# Side-chain changes in an antibody Fv directed at Rickettsia prowazekii RP756

The surface that this antibody Fv covers on RP756, an uncharacterized protein of Rickettsia prowazekii, is an acidic helical face bordered by loops and a neighbouring strand. All structures and effects on binding described here are computational predictions, not measurements.

Target sequence: MPIVTVTLNNKSFQLYCNNGDEEKVLSLADKLNDKIAEIKLSSPTASFDLLLVMASLNAQAEIAILTEKLYKNGFQNNNHEEEKFAETLTTIASYLENLARKMEK

Starting Fv: VH: QVQLVQSGAEVKKPGSSVKVSCKASGGAFSTYAYSWVRQAPGQGLEYLGWINVSDGDTKYNEKFKGRVTITADKSTSTAYMELSSLRSEDTAVYYCARGHNGSGSYGLSLPYWGQGTMVTVSS VL: DVVMTQSPLSLPVTLGQPASISCRSSQSIVDDKGDNLLYWFQQRPGQSPRRLIYKASNRISGVPDRFSGSGSGTDFTLKISRVEAEDVGVYYCMQIFNDIPTFGQGTKLEIK

Predicted starting complex, target first:
Amino acid sequence: MPIVTVTLNNKSFQLYCNNGDEEKVLSLADKLNDKIAEIKLSSPTASFDLLLVMASLNAQAEIAILTEKLYKNGFQNNNHEEEKFAETLTTIASYLENLARKMEK
Amino acid sequence: QVQLVQSGAEVKKPGSSVKVSCKASGGAFSTYAYSWVRQAPGQGLEYLGWINVSDGDTKYNEKFKGRVTITADKSTSTAYMELSSLRSEDTAVYYCARGHNGSGSYGLSLPYWGQGTMVTVSS
Amino acid sequence: DVVMTQSPLSLPVTLGQPASISCRSSQSIVDDKGDNLLYWFQQRPGQSPRRLIYKASNRISGVPDRFSGSGSGTDFTLKISRVEAEDVGVYYCMQIFNDIPTFGQGTKLEIK
């Protein structure tokens, strides 16, 4: 399994991913890093742990908003579209679970 | 959403210099590497060099090393490319691009591009 | 000093037909993990380049599955299984094996 190294708030993390998922993980990590930087502007003394919690909550809120838009617009999910969306959510969830384990230890 | 917005078109005389700006918004500017790529009219893409904003490290294509300088200003979230001793052959569109925030070669993979800046060098 | 050589440089194709673009590097661009450090880019008329393929064969998210990449070492191929009108543009390979990436010359794809 390939390893990608990402940097979040000047801290480096090694993430395992499936072959062919490297660019997707890196793109998601970029978005997370950018969101953390945005939050840090308004919360400059927040600990890294708090920044991650806030970024994670923002991600969950965004997922809820996007899911509601899809439902209201009559989005008829074909299997391919639903699989891609579910894979993205699974990637995010796996990433957050890994970070939570690191913070507990 | 990250955006890279470049400065406007420039017309320059041979022997002068040009400095193109690339303002990044919607992201953590100081954690990324920024690359410069040019394209002469009707020609292919040519890589000029890059800067890693986090540590200020730069690398230049040897073809341009004596004439190109790449810098960054963290306070304005702006990367710059300066090309000196301009020649007519330097007439091109100049692009900036941002890499991934990660290790190794992915910093050079160029997922995000500016709109390009036309630089015309003529007598 | 890795030189990337593309062929053909001009590629007229009938709509719905396949297209194939070759890229050859002057030296191996395989890293110590066995990864081919080769990207494919598309540049539509009047637009900035965008990525299509990374590590020779992996599609970037959002790229249609009619685009595929193959090859290893020094010889690489981009294929479009059924060319569509929106595929018109110039295609570039790029190596990222060295500190300074280098592009191939480009292949202009046109509908004939």

Residues are numbered sequentially along each chain, with binder residues marked VH or VL. Initially, VH lies against target Thr7 and the helix from Leu26 to Asp34, while VL meets target Gly20, Glu22 and Glu23. Each variant is compared with the parent sequence, the best design at that point.

## VH Ala28→Asn

This variant's predicted affinity falls below the parent's. In CDR-H1, asparagine keeps alanine's backbone hydrogen bond to target Asp34 but adds no side-chain bond. Although VH Ser103 gains a bond to target Thr5, VH Tyr32 and His100 lose some of their helix contacts, which may explain the decline. Alanine stays.

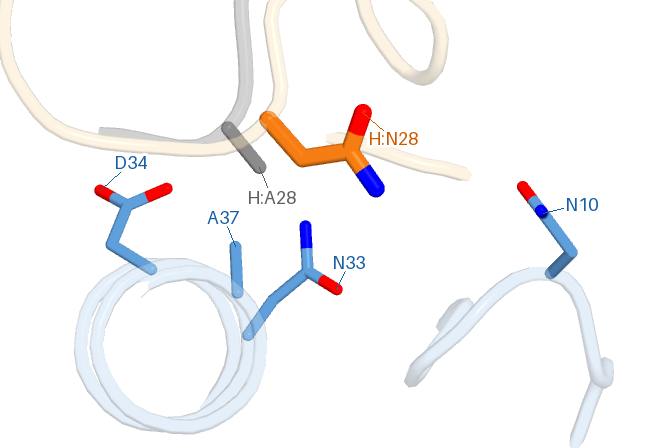
VH Ala28→Asn near target Asn10, Asn33, Asp34 and Ala37, with the old side chain gray, the new one orange and target residues blue. Here and below, any dashes link polar atoms that lie close in one sampled model; some don't hold up in repeat predictions, and the text doesn't count them.

## VH Ala28→Ser

Serine here is also predicted to make a worse binder. A hydrogen bond to target Asn33 replaces the backbone bond to Asp34. Despite gains elsewhere, VH Tyr32 again loses its bond to the target Asp30 backbone and its packing against Asp34, and VH His100 leaves target Ser27. These shared losses suggest that position 28 influences how other residues settle. The parent sequence is kept.

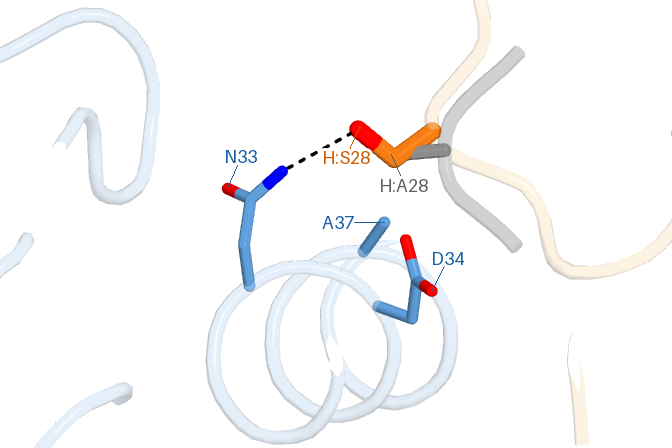
VH Ala28→Ser near target Asn33, Asp34 and Ala37.

## VH Thr31→Gln, VH Arg98→Asn and VL Ile60→Asn

Predicted affinity for this combination is severely compromised. In the parent, VH Thr31 hydrogen-bonds to target Asn33, VH Arg98 forms a salt bridge with target Asp34, and VL Ile60 rests against target Glu23. The variant cannot be placed reliably and is dropped. Losing a positive charge beside an acidic helix is plausibly costly, but the three effects cannot be separated.

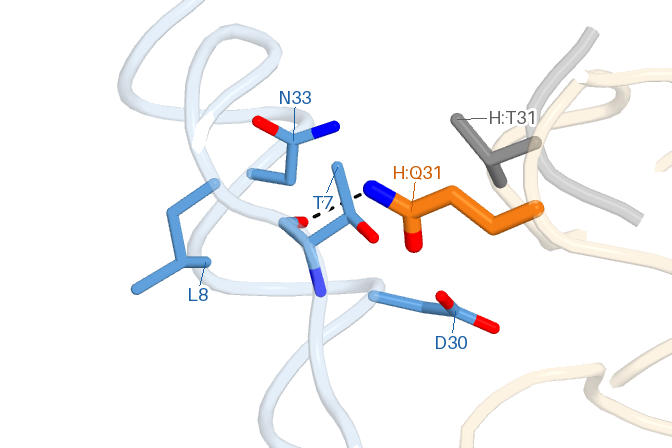
VH Thr31→Gln, with the old binder laid onto the new pose, near target Thr7, Leu8, Asp30 and Asn33.

## VH Asn101→Ala

When this CDR-H3 change is modelled, the complex is stabilized. Asparagine lies against target Thr7 and bonds to its backbone; alanine instead makes a backbone-to-backbone bond there, while preserving the main-chain bond to target Asp30. VH Ser109 gains a bond to target Glu23, and VH Tyr32 shifts its packing from target Asp34 to Asp30. The smaller side chain may let the loop sit more comfortably. Alanine enters the parent sequence.

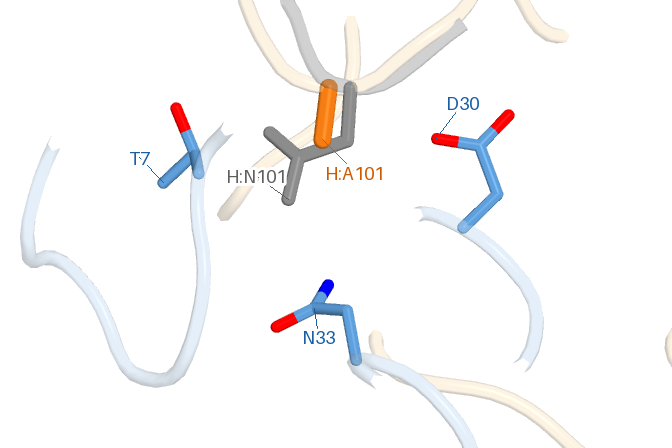
VH Asn101→Ala near target Thr7, Asp30 and Asn33.

## VL Tyr54→Leu

With leucine at this framework position, the complex is expected to be far less stable. Tyrosine hydrogen-bonds to the backbone of target Gly20, Asp21 and Glu22 and to the Glu22 side chain, while covering Gly20, Glu22 and Glu23. Leucine offers neither a hydroxyl nor an aromatic ring, which probably explains why no dependable binding arrangement emerges. The change is discarded.

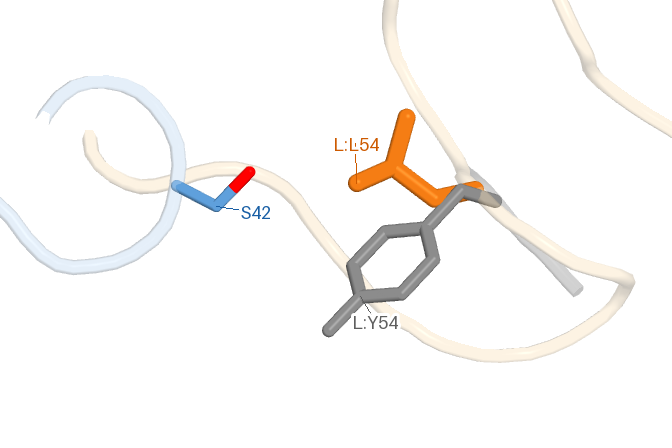
VL Tyr54→Leu, with the old binder laid onto the new pose, near target Ser42.

## VL Tyr54→Asn

The asparagine variant's computed affinity sinks far below the parent's. Tyrosine's network shrinks to hydrogen bonding and packing with target Glu23 alone. Further away, VH Arg98 switches its salt bridge from target Asp34 to Asp30, and VH Ser103 loses its backbone bond with target Thr5. Polarity without tyrosine's reach and ring appears insufficient, and tyrosine is retained.

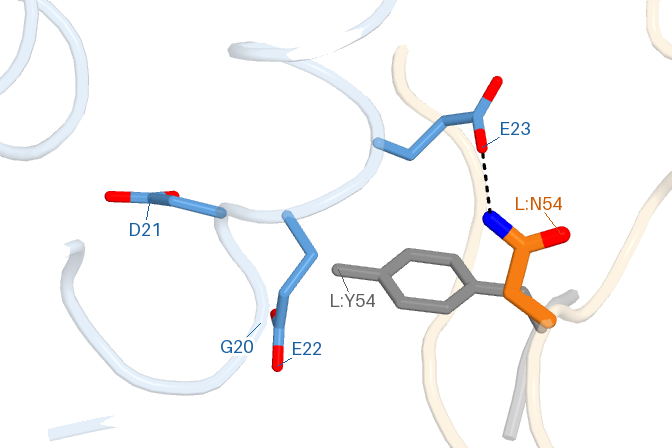
VL Tyr54→Asn near target Gly20, Asp21, Glu22 and Glu23.

## VH His100→Asn

This change yields a much worse predicted binder. The CDR-H3 histidine spans the helix, hydrogen-bonding to target Glu23 and Asp30 and lying against both, as well as Leu26 and Ser27. Asparagine gives no trustworthy placement, perhaps because its shorter amide cannot bridge the two acids. The parent sequence stands.

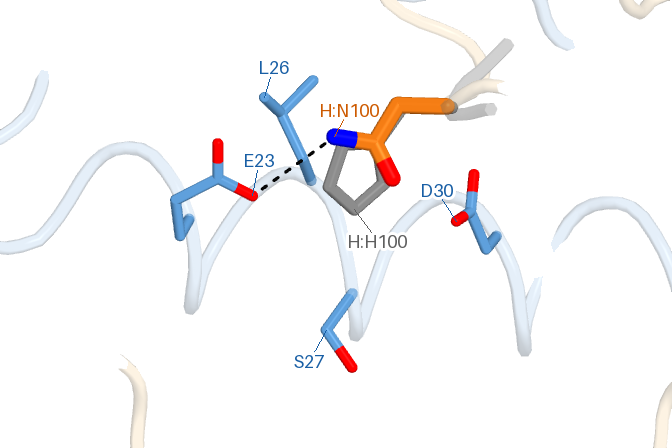
VH His100→Asn near target Glu23, Leu26, Ser27 and Asp30.

## VH His100→Arg

Modelled affinity with arginine is likewise heavily compromised. A positive charge might seem suited to histidine's partners, target Glu23 and Asp30, yet the variant finds no convincing position. Together with the asparagine result, this suggests that the site depends on the shape and bonding geometry of the imidazole ring. Histidine remains.

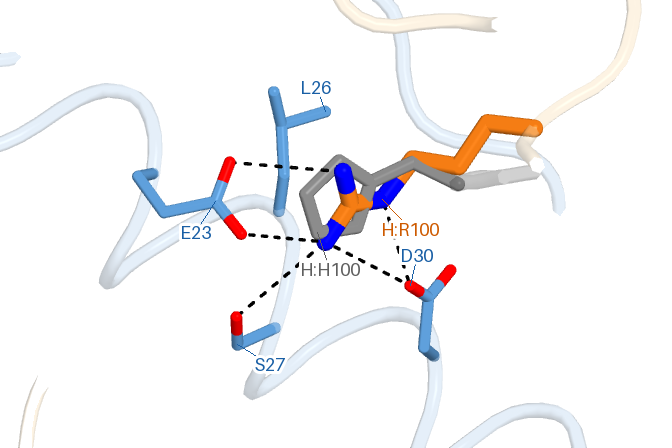
VH His100→Arg near target Glu23, Leu26, Ser27 and Asp30.

## VL Asn58→Phe

Modelling phenylalanine at this CDR-L2 position stabilizes the complex. Asparagine touches only target Gly20, whereas phenylalanine covers both Asn19 and Gly20, and VL Lys55 gains a hydrogen bond to target Asn19. A broad ring plausibly suits a loop where glycine leaves the backbone accessible. The change is carried forward.

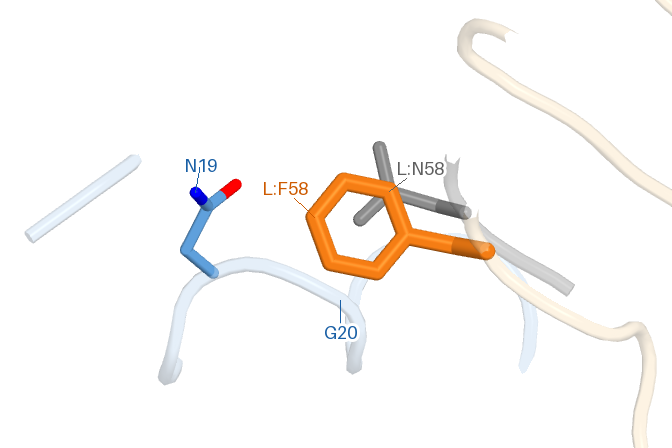
VL Asn58→Phe near target Asn19 and Gly20.

## VH Ala28→Leu

If the binder acquires this leucine, the complex is predicted to be much less stable. In the current parent, alanine only grazes target Asn33, Asp34 and Ala37. Leucine reaches target Asn9 and Ala37, and other new contacts appear, but VH Thr31 loses its bond to target Asn33. VH Tyr32 also releases the target Asp30 backbone, and VH His100 leaves target Ser27. The added packing seems to disturb the fit along the helix, and leucine is not kept.

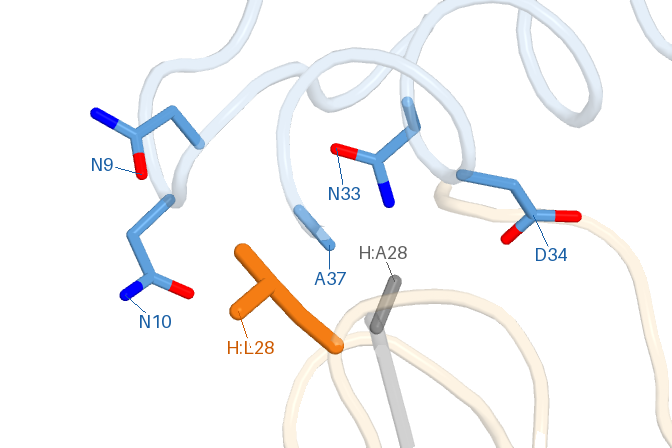
VH Ala28→Leu near target Asn9, Asn10, Asn33, Asp34 and Ala37.

## VH Ala28→Ser, VL Lys33→Asp and VL Asn98→Asp

This variant's predicted affinity drops far below the parent's. VH Ala28 makes only glancing contact beforehand, neither VL residue engages the target steadily, and the variant has no reliable placement, so direct contacts do not explain the result. Added negative charge may be repelled by the acidic surface, although no single change can be blamed. The set is discarded.

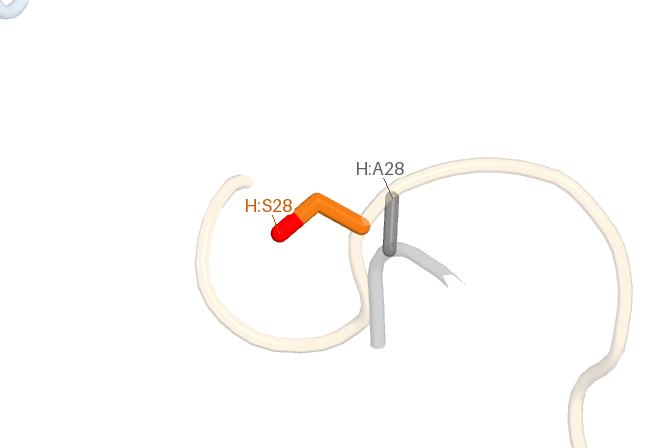
VH Ala28→Ser, with the old binder laid onto the new pose and no target residue close enough to draw.

## VH His100→Trp, VH Ala101→Asn and VH Ser103→Asn

Together these changes make a far poorer predicted binder. They remove histidine's bridge between target Glu23 and Asp30, reverse the earlier alanine substitution beside Asp30, and enlarge a serine that brushes target Thr5. No well-defined complex results. Crowding of CDR-H3 is a reasonable inference, since all three side chains grow. The parent sequence is unchanged.

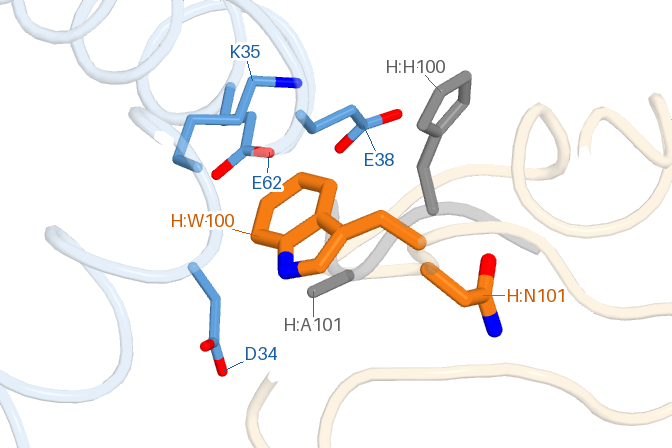
VH His100→Trp and Ala101→Asn, with the old binder laid onto the new pose, near target Asp34, Lys35, Glu38 and Glu62.

## VH Ala28→Ser, VH Thr31→Ser and VL Ser61→Glu

Computed affinity for this combination is slightly improved. VH Ser28 makes a backbone hydrogen bond to target Asp34, where alanine has only marginal contact, and VH Ser31 preserves threonine's bond to target Asn33. VL Glu61, like the serine before it, merely skims target Lys24, with no salt bridge. Because VH Ser28 alone is unfavourable in the starting design, its effect may depend on context, and the gain belongs to the group. All three changes are adopted.

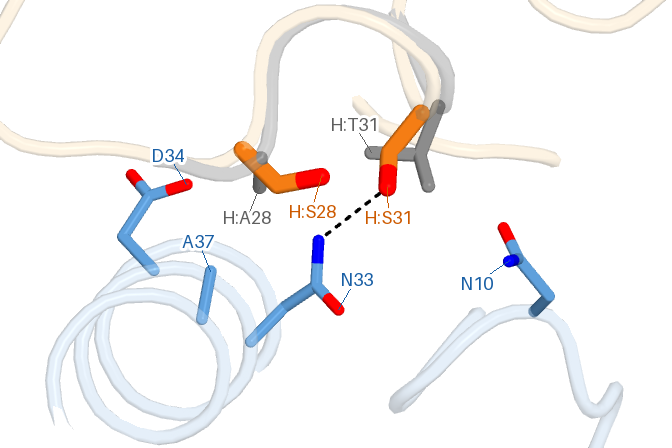
VH Ala28→Ser and Thr31→Ser near target Asn10, Asn33, Asp34 and Ala37.

## VH Gly104→Pro, VH Gly107→Arg and VL Leu37→Ala

When these changes are modelled, the complex is slightly stabilized. None of the positions contacts the target consistently before or after, and VH His100 loses packing against target Glu23, so the contacts leave the gain unexplained. Replacing glycines might stiffen CDR-H3, and arginine might complement the acidic surface from a distance. All three join the parent sequence.

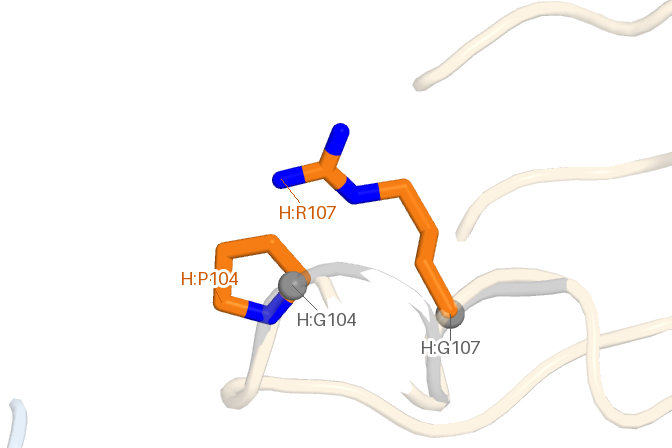
VH Gly104→Pro and Gly107→Arg, with no target residue close enough to draw.

## The accumulated changes and what the target favours

This last variant is the best overall, with a confidently modelled interface and far better predicted binding than the starting design. It carries VH Ser28, Ser31, Ala101, Pro104 and Arg107, together with VL Ala37, Phe58 and Glu61.

Final Fv: VH: QVQLVQSGAEVKKPGSSVKVSCKASGGSFSSYAYSWVRQAPGQGLEYLGWINVSDGDTKYNEKFKGRVTITADKSTSTAYMELSSLRSEDTAVYYCARGHAGSPSYRLSLPYWGQGTMVTVSS VL: DVVMTQSPLSLPVTLGQPASISCRSSQSIVDDKGDNALYWFQQRPGQSPRRLIYKASFRIEGVPDRFSGSGSGTDFTLKISRVEAEDVGVYYCMQIFNDIPTFGQGTKLEIK

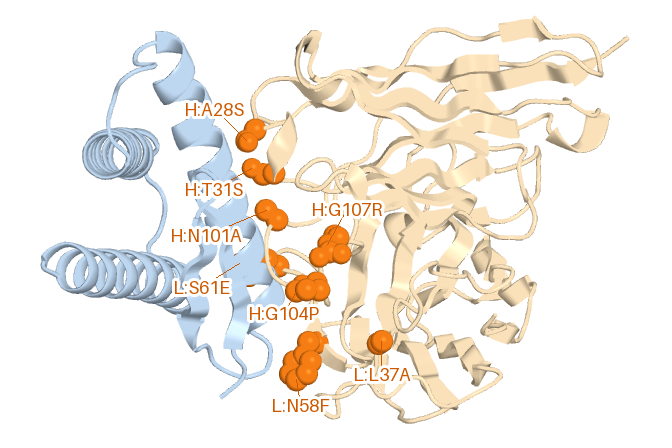
The whole final complex, with the target pale blue, the binder pale orange and side chains that differ from the start as orange spheres.

The predictions favour two rings that combine packing with hydrogen bonding: VL Tyr54 at the start of the target helix, and VH His100 between target Glu23 and Asp30. Around them, basic side chains meet the acids, with VH Arg98 at target Asp34, VL Arg51 at target Glu23 and VL Lys55 at target Glu22. VH Tyr32 and a small hydroxyl-bearing residue at VH 31 engage target Asn33, although none of these supporting residues is tested alone. The clearest individual gains come from a small alanine at VH 101 and an aromatic phenylalanine at VL 58.

The same predictions argue against replacing either anchoring ring, placing asparagine or leucine at VH 28 and, more tentatively, adding acidic residues to CDR-L1 and CDR-L3. New contacts appear most useful when they leave the existing hydrogen bonds along the helix intact.